Student: What surface does this minibinder cover on its target, an antibiotic biosynthesis monooxygenase family protein from the Bacteroidota/Chlorobiota group?

Target: MIARTWHGVVPIEKGDAYYEYLLKTGLNDYQHTEGNLGLQVLRRSEGDKMHYFLITFWDSYEAIKAFAGEDYEKARYYPEDKAYLIEFEPFVTHYEVLYPPKR

Starting binder: QKNLASEYAEIREEFIDKMEEHPEEYAEKEEDEIFNEFLDKFFEANGGEPIKVSPEMYDILIEFIDKLDEFLRKHAQ

Folding the sequences together gives this model.
Amino acid sequence: MIARTWHGVVPIEKGDAYYEYLLKTGLNDYQHTEGNLGLQVLRRSEGDKMHYFLITFWDSYEAIKAFAGEDYEKARYYPEDKAYLIEFEPFVTHYEVLYPPKR
Amino acid sequence: QKNLASEYAEIREEFIDKMEEHPEEYAEKEEDEIFNEFLDKFFEANGGEPIKVSPEMYDILIEFIDKLDEFLRKHAQ
């Protein structure tokens, strides 16, 4: 099991609107992808910023490549993200899951 | 000694020029695919560091997206 992680930052006043936006766009894509085992959406306020942390779980790197392409470590963005994000991360980070949930 | 916003504006203009010179290559692509190719140029110029969106950077992104929408509309006949 592999965890694919992404971090983004939005203005604090857009924190709730950004979650609604994610529900309509990126989260739906993950739920309909073969080899995706689930996802978590986390957030933390820091002053005038809201940090978002997305964790998606996968059964293989082959499934991740099928979703994200050959350059699967690159973060992917929609043009509409410019309405929310104040930081654009170039990469996502992958981790081996040693103790998965539901064990 | 250019500032980062000036460098990004030059990258945007070069990318727009490339699209206008080669419309067949770009008109068949999805909008988000082109947008990510554009962002890759920014990440390369920024040494692979996160892009922080200043007011100047926001204007650069908005102008690119407006030009991209205009480009796709013009060639969507």

Tutor: Mostly loops, from Lys74 to Phe91, mixing aromatic and charged side chains. Residues we number 74 or higher are the target's; the rest are the binder's. Every structure and binding effect here is inferred by computation, not observed.

Student: The starting binder is our baseline. Do aspartate 32 to glutamate, phenylalanine 43 to isoleucine and leucine 61 to alanine leave binding unchanged? Asp32 contacts Tyr78, Phe43 covers Phe88, Glu89 and Pro90, and Leu61 grazes Lys82 and Phe88.

Tutor: No, predicted binding falls sharply. No reliable complex emerges; losing Phe43's broad ring is one possible cause.

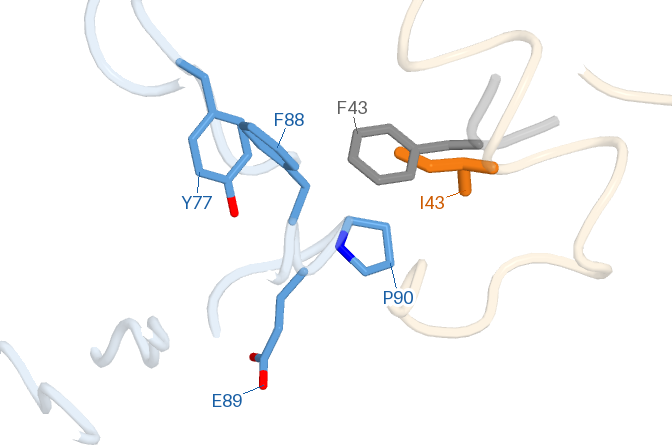
Phenylalanine 43 to isoleucine near Phe88 and Pro90, with the old side chain gray, the new orange and target residues blue. These views use one predicted model apiece and draw its polar contacts as dashes; the text follows the consensus of the predictions, so the two can differ.

Student: Would a candidate with aspartate 32 to alanine, asparagine 36 to aspartate and phenylalanine 43 to leucine beat the baseline? Asn36 contacts Arg76 and hydrogen-bonds to Tyr77's backbone.

Tutor: Probably not; it should fall far short. Its placement is uncertain. The ring is gone again, and aspartate lacks asparagine's hydrogen-bond donor, so either could matter.

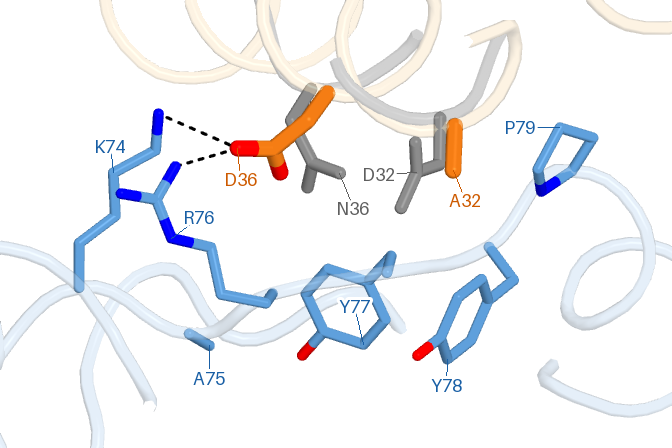
Asparagine 36 to aspartate and aspartate 32 to alanine near Arg76, Tyr77 and Tyr78.

Student: True or false: lysine 52 to glutamine, valine 53 to arginine and isoleucine 65 to methionine outperform the baseline. Lys52 salt-bridges Glu87, Val53 contacts Ile86 and Phe88, and Ile65 meets Pro79 and Lys82.

Tutor: False, a tie is predicted. Gln52 hydrogen-bonds to Glu87 and Arg53 to Lys82's backbone, perhaps offsetting the lost salt bridge and Met65's lost Lys82 contact.

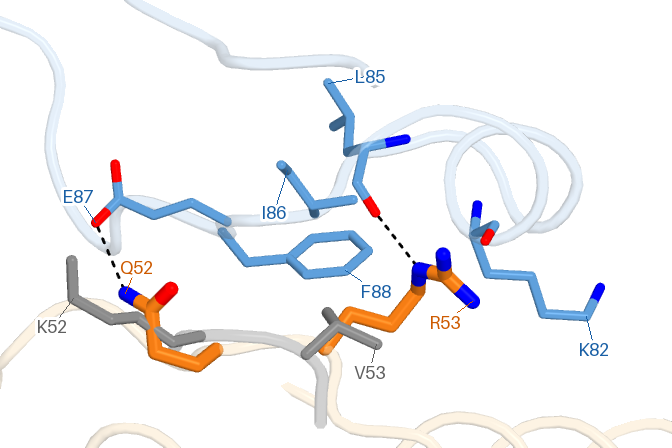
Valine 53 to arginine and lysine 52 to glutamine near Lys82, Ile86 and Glu87.

Student: Is binding tighter or looser with aspartate 32 to alanine and aspartate 40 to phenylalanine? Asp32 meets Tyr78; Asp40 salt-bridges Lys74.

Tutor: Neither; it is modelled as about equal. Phe40 lies against Lys74, while Ala32 only skims the target. That suggests Ala32 alone does not explain the earlier collapse.

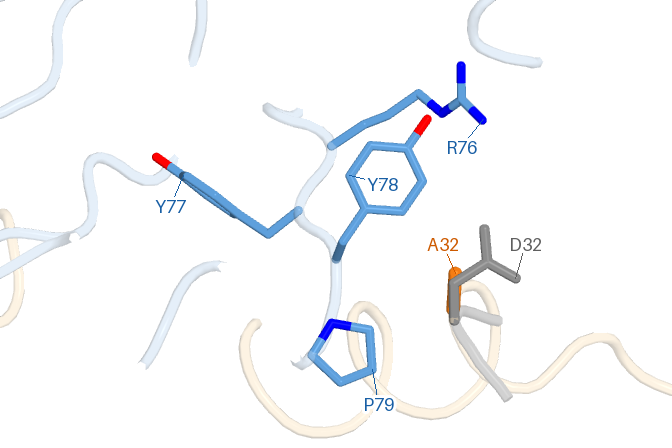
Aspartate 32 to alanine near Tyr77, Tyr78 and Pro79.

Student: What happens with leucine 39 to glutamine, valine 53 to alanine and isoleucine 62 to valine? Leu39 contacts Tyr77 and Phe88, Val53 Ile86 and Phe88, and Ile62 Lys82.

Tutor: Predicted binding drops steeply, with no dependable arrangement. All three remove nonpolar surface, plausibly leaving Phe88 poorly covered.

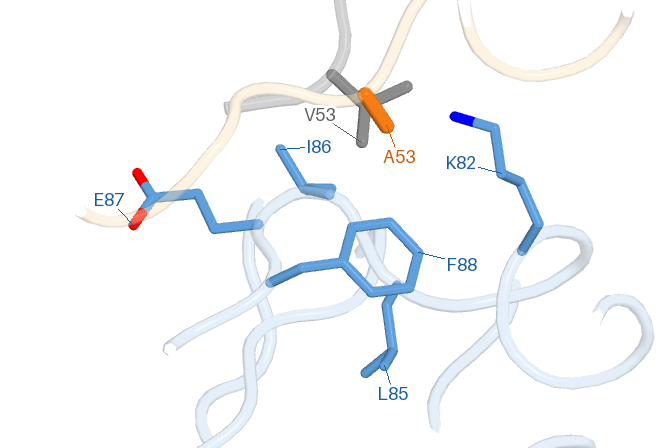
Valine 53 to alanine near Ile86 and Phe88.

Student: Do proline 50 to lysine and isoleucine 65 to valine improve affinity? Pro50 rests on Glu89 and Pro90, Ile65 on Pro79 and Lys82.

Tutor: Yes, predicted affinity improves, making this the baseline. Lys50 contacts Glu89 and takes over the Glu87 salt bridge from Lys52. Val65 keeps the old contacts, and Leu61 settles against Phe88. A positive charge probably suits these glutamates, though the mutations share the credit.

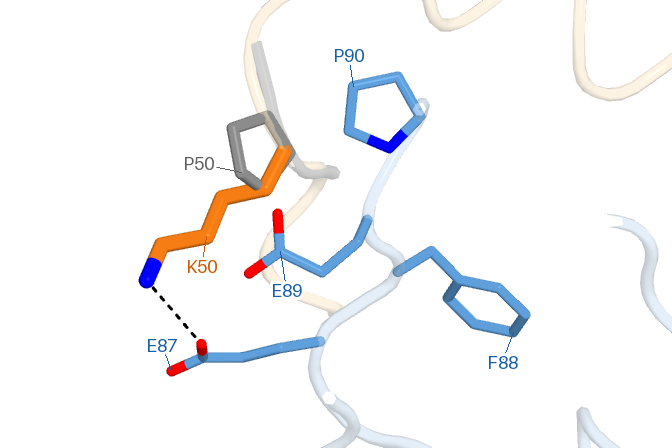
Proline 50 to lysine near Glu87 and Glu89.

Student: Do glutamate 31 to serine, glutamate 49 to isoleucine and isoleucine 51 to arginine leave binding unchanged? Glu31 contacts Pro79, Glu49 brushes Pro90, and Ile51's backbone hydrogen-bonds to Phe88's.

Tutor: No, computed binding plunges. Without a trustworthy complex, the cause stays unclear, though arginine may fit badly beside Phe88.

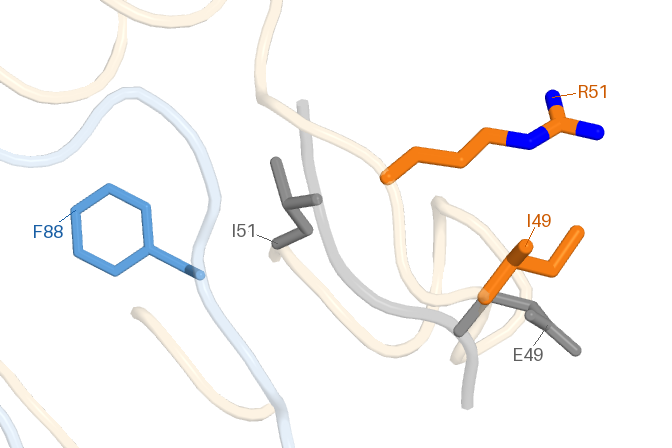
Isoleucine 51 to arginine and glutamate 49 to isoleucine, overlaid on the earlier pose, with Phe88.

Student: Would asparagine 36 to histidine with glycine 48 to valine beat the baseline? Asn36 holds Arg76 and Tyr77; Gly48 skims Pro90 and Phe91.

Tutor: Probably not; it is predicted far behind. Yet His36 keeps the contacts and hydrogen bond, and Val48 presses against Pro90 and Phe91. Contacts don't explain this; perhaps the loop needs glycine's flexibility.

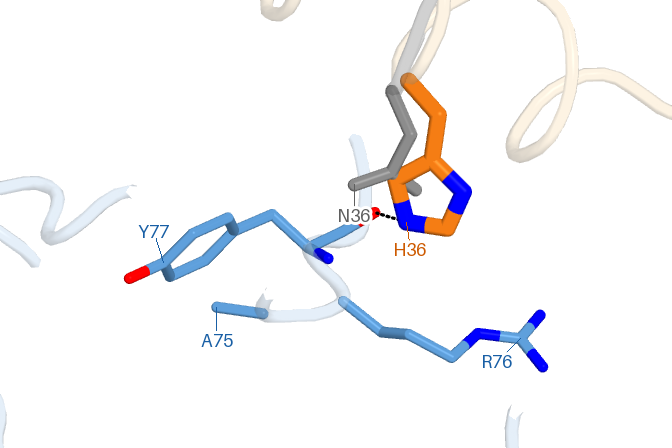
Asparagine 36 to histidine near Arg76 and Tyr77.

Student: True or false: isoleucine 51 to leucine with lysine 52 to isoleucine outperforms the baseline. Ile51 bonds to Phe88 through its backbone; Lys52 lies against Glu87.

Tutor: True, by prediction, and it becomes the baseline. Leu51 keeps that bond and also packs against Phe88, although Leu61 loses its contact there. Ile52 still touches Glu87. Leucine's shape may suit Phe88 better, and Lys52's charge seems dispensable with Lys50 present.

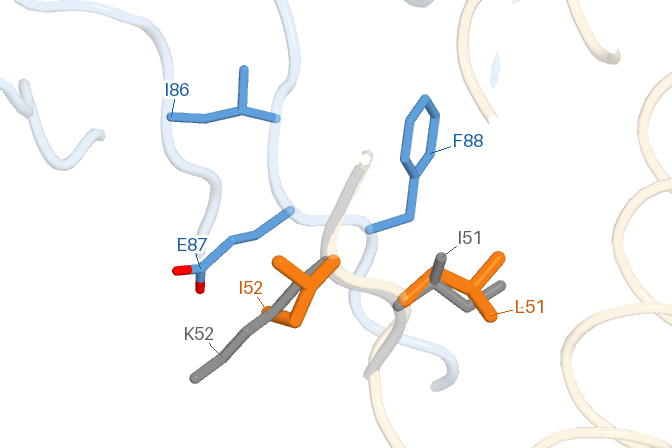
Isoleucine 51 to leucine and lysine 52 to isoleucine near Glu87 and Phe88.

Student: Is binding tighter or looser with phenylalanine 35 to methionine and leucine 61 to glutamate? Phe35 spans Tyr77, Tyr78 and Pro79; Leu61 contacts Lys82.

Tutor: Much looser, in the model. Glu61 salt-bridges Lys82, but Met35 reaches only Pro79 and Lys82, and Leu39 leaves Phe88. The charge pair apparently cannot repay the lost packing.

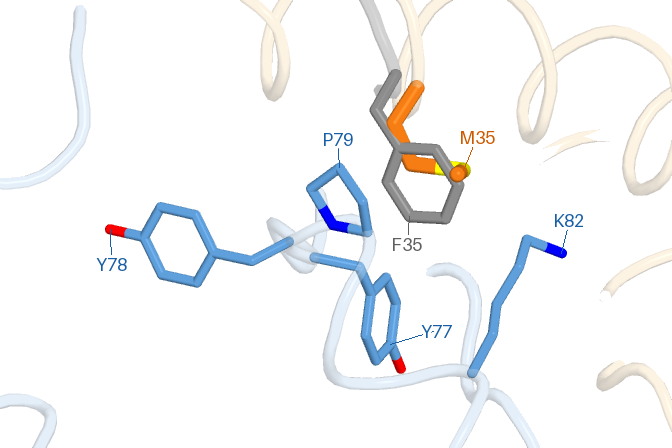
Phenylalanine 35 to methionine near Tyr77, Tyr78, Pro79 and Lys82.

Student: What happens with glutamate 31 to aspartate, methionine 57 to leucine and tyrosine 58 to leucine? Glu31 contacts Pro79, Met57 has no lasting target contact, and Tyr58 grazes Lys82.

Tutor: Predicted binding rises, so all three enter the baseline. Leu61 regains Phe88, but the mutated positions add no packing, and Asp31 sits near like-charged Glu80. The contacts explain little; the binder's fourth helix may sit better.

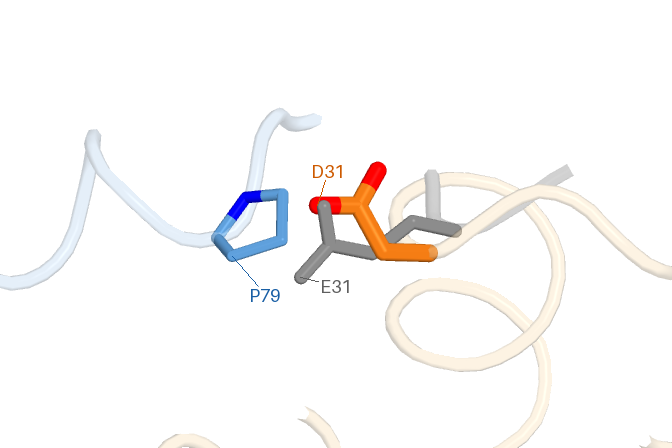
Glutamate 31 to aspartate near Pro79.

Student: Do alanine 27 to glycine, aspartate 32 to serine and isoleucine 62 to aspartate improve affinity? Ala27 makes no steady target contact, Asp32 meets Tyr78, and Ile62 meets Lys82.

Tutor: No, predicted affinity is steady. Ser32 keeps Tyr78 and Asp62 salt-bridges Lys82, a pairing whose benefit may be offset by the cost of shedding water.

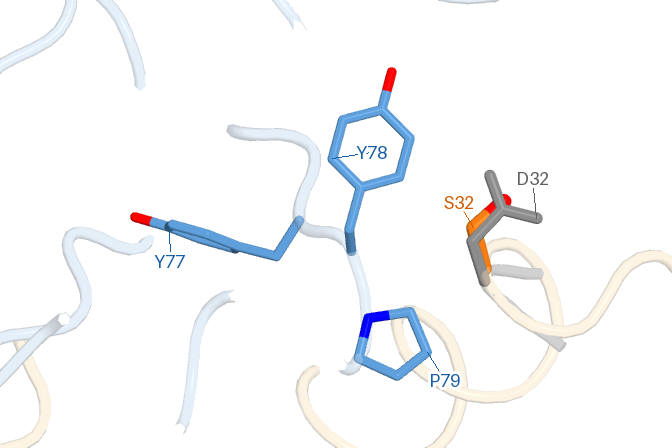
Aspartate 32 to serine near Tyr78.

Student: Does isoleucine 62 to aspartate with isoleucine 16 to leucine leave binding unchanged? Ile62 touches Lys82; Ile16 has no regular target contact.

Tutor: Yes, essentially unchanged in the prediction. The salt bridge forms again, suggesting aspartate is tolerated here without helping.

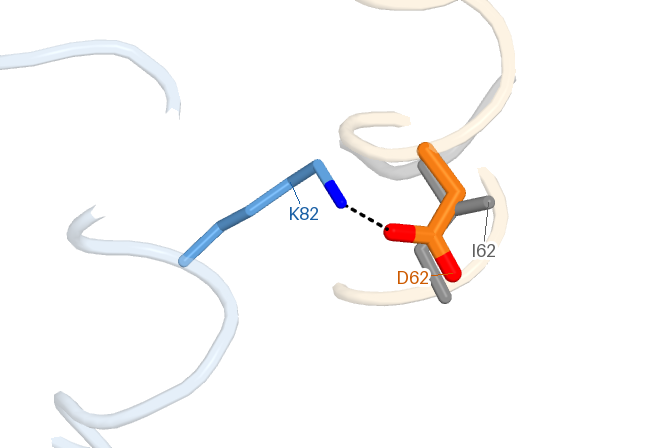
Isoleucine 62 to aspartate near Lys82.

Student: Would phenylalanine 35 to serine, lysine 50 to arginine and valine 53 to isoleucine beat the baseline? Phe35 covers Tyr77 through Pro79, Lys50 salt-bridges Glu87, and Val53 contacts Ile86 and Phe88.

Tutor: Probably not; a large loss is expected. Arg50 keeps the bridge and Ile53 the contacts, but Ser35 only brushes Pro79, and Asp31, Asn36 and Leu39 lose packing. The ring may brace that whole helix against the target.

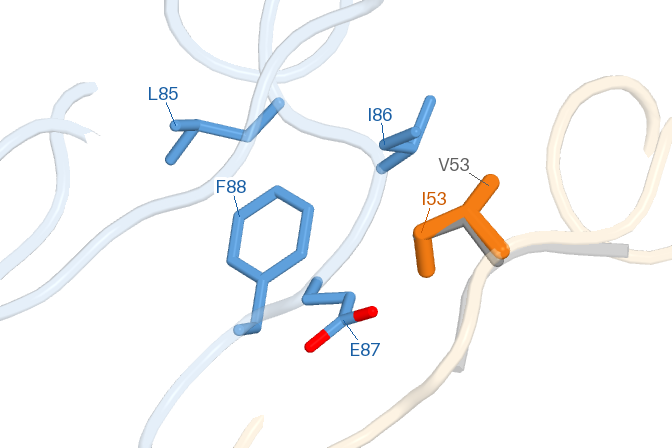
Valine 53 to isoleucine near Ile86 and Phe88.

Student: True or false: leucine 51 to proline with leucine 61 to tyrosine outperforms the baseline. Both leucines contact Phe88, Leu51 also by a backbone hydrogen bond, and Leu61 touches Lys82.

Tutor: False, it is predicted to underperform badly, with no credible placement. Proline has no backbone NH to donate, and tyrosine may crowd the site.

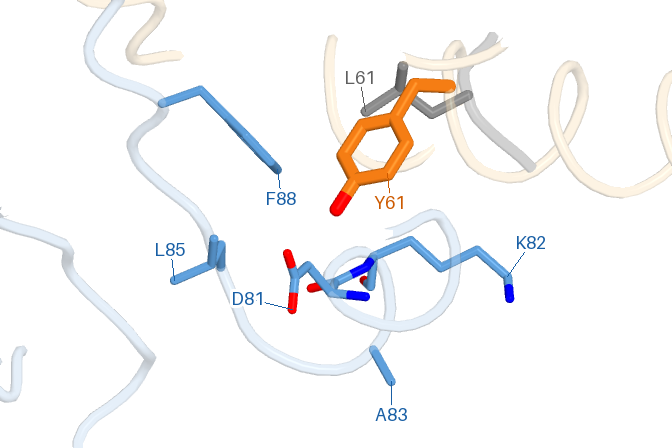
Leucine 61 to tyrosine near Lys82 and Phe88.

Student: Is binding tighter or looser with leucine 51 to isoleucine and leucine 61 to glutamate? Both leucines currently lean on Phe88.

Tutor: Looser, the prediction says. Ile51 keeps the backbone bond and Glu61 touches Lys82, but neither packs against Phe88, which likely explains the loss.

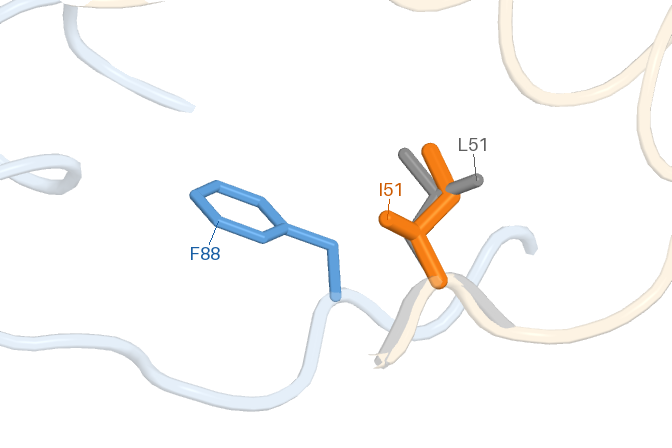
Leucine 51 to isoleucine near Phe88.

Student: What happens with phenylalanine 35 to tyrosine and isoleucine 52 to asparagine? Phe35 covers Tyr77 through Pro79; Ile52 contacts Glu87.

Tutor: Binding likely goes down. Tyr35 keeps the ring's contacts, but Asp31 loses Pro79 and Asn52 hardly reaches Glu87. Either the added hydroxyl or the weaker loop packing could be responsible.

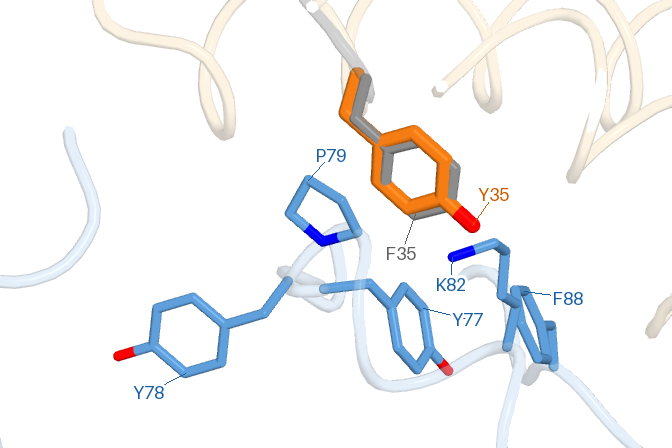
Phenylalanine 35 to tyrosine near Tyr77, Tyr78 and Pro79.

Student: Do lysine 50 to arginine, leucine 58 to isoleucine and isoleucine 62 to leucine improve affinity? Lys50 contacts Glu87 and Glu89, Leu58 grazes Lys82, and Ile62 rests on it.

Tutor: No, predicted affinity drops greatly. Arg50 keeps the salt bridge but loses packing on Glu87, Ile58 drifts off Lys82, and Leu62 stays on it. Such small changes don't explain the size of the drop.

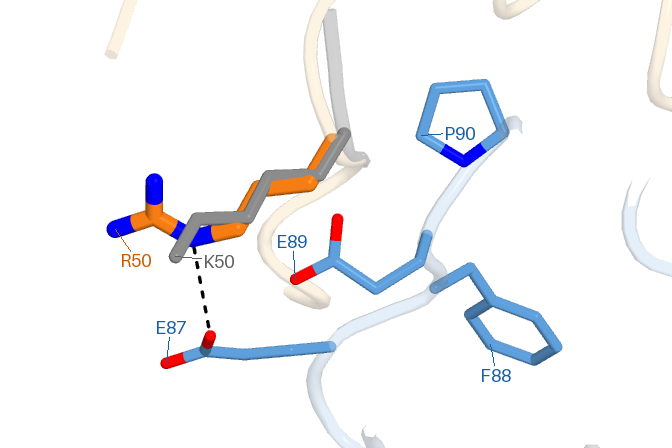
Lysine 50 to arginine near Glu87 and Glu89.

Student: Which design is best overall?

Tutor: The baseline carrying Asp31, Lys50, Leu51, Ile52, Leu57, Leu58 and Val65. It has a confidently modelled interface and is predicted to bind far better than the start.

Final binder: QKNLASEYAEIREEFIDKMEEHPEEYAEKEDDEIFNEFLDKFFEANGGEKLIVSPELLDILIEFVDKLDEFLRKHAQ

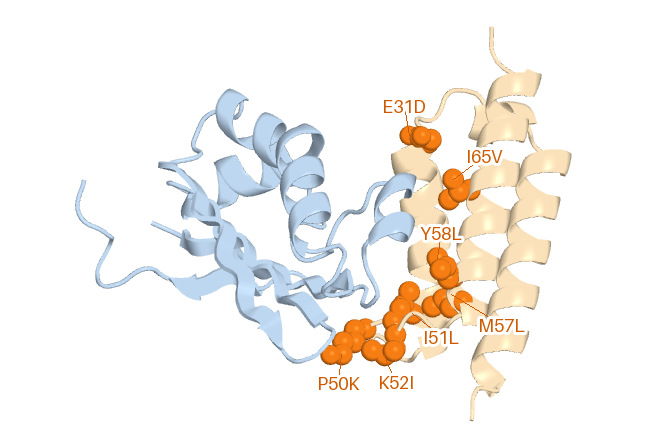
The final complex, with the target pale blue, the binder pale orange and side chains that differ from the start as orange spheres.

Student: So what does this target want from a binder?

Tutor: The predictions favor nonpolar cover for its aromatic residues: Phe35 across Tyr77 to Pro79, Phe43 across Phe88 to Pro90, and Leu39, Leu51, Val53 and Leu61 around Phe88. They also favor backbone hydrogen bonds from positions 51 and 53 to Phe88 and Ile86, Asn36 bonding to Tyr77, and Lys50 pairing with Glu87. Positions 32, 40 and 62 look more tolerant.

Since mutations come in groups, individual blame is uncertain. Still, the predictions argue against removing either phenylalanine ring, replacing Gly48 with valine, putting arginine at 50 or proline at 51, and trading packing around Phe88 for charge.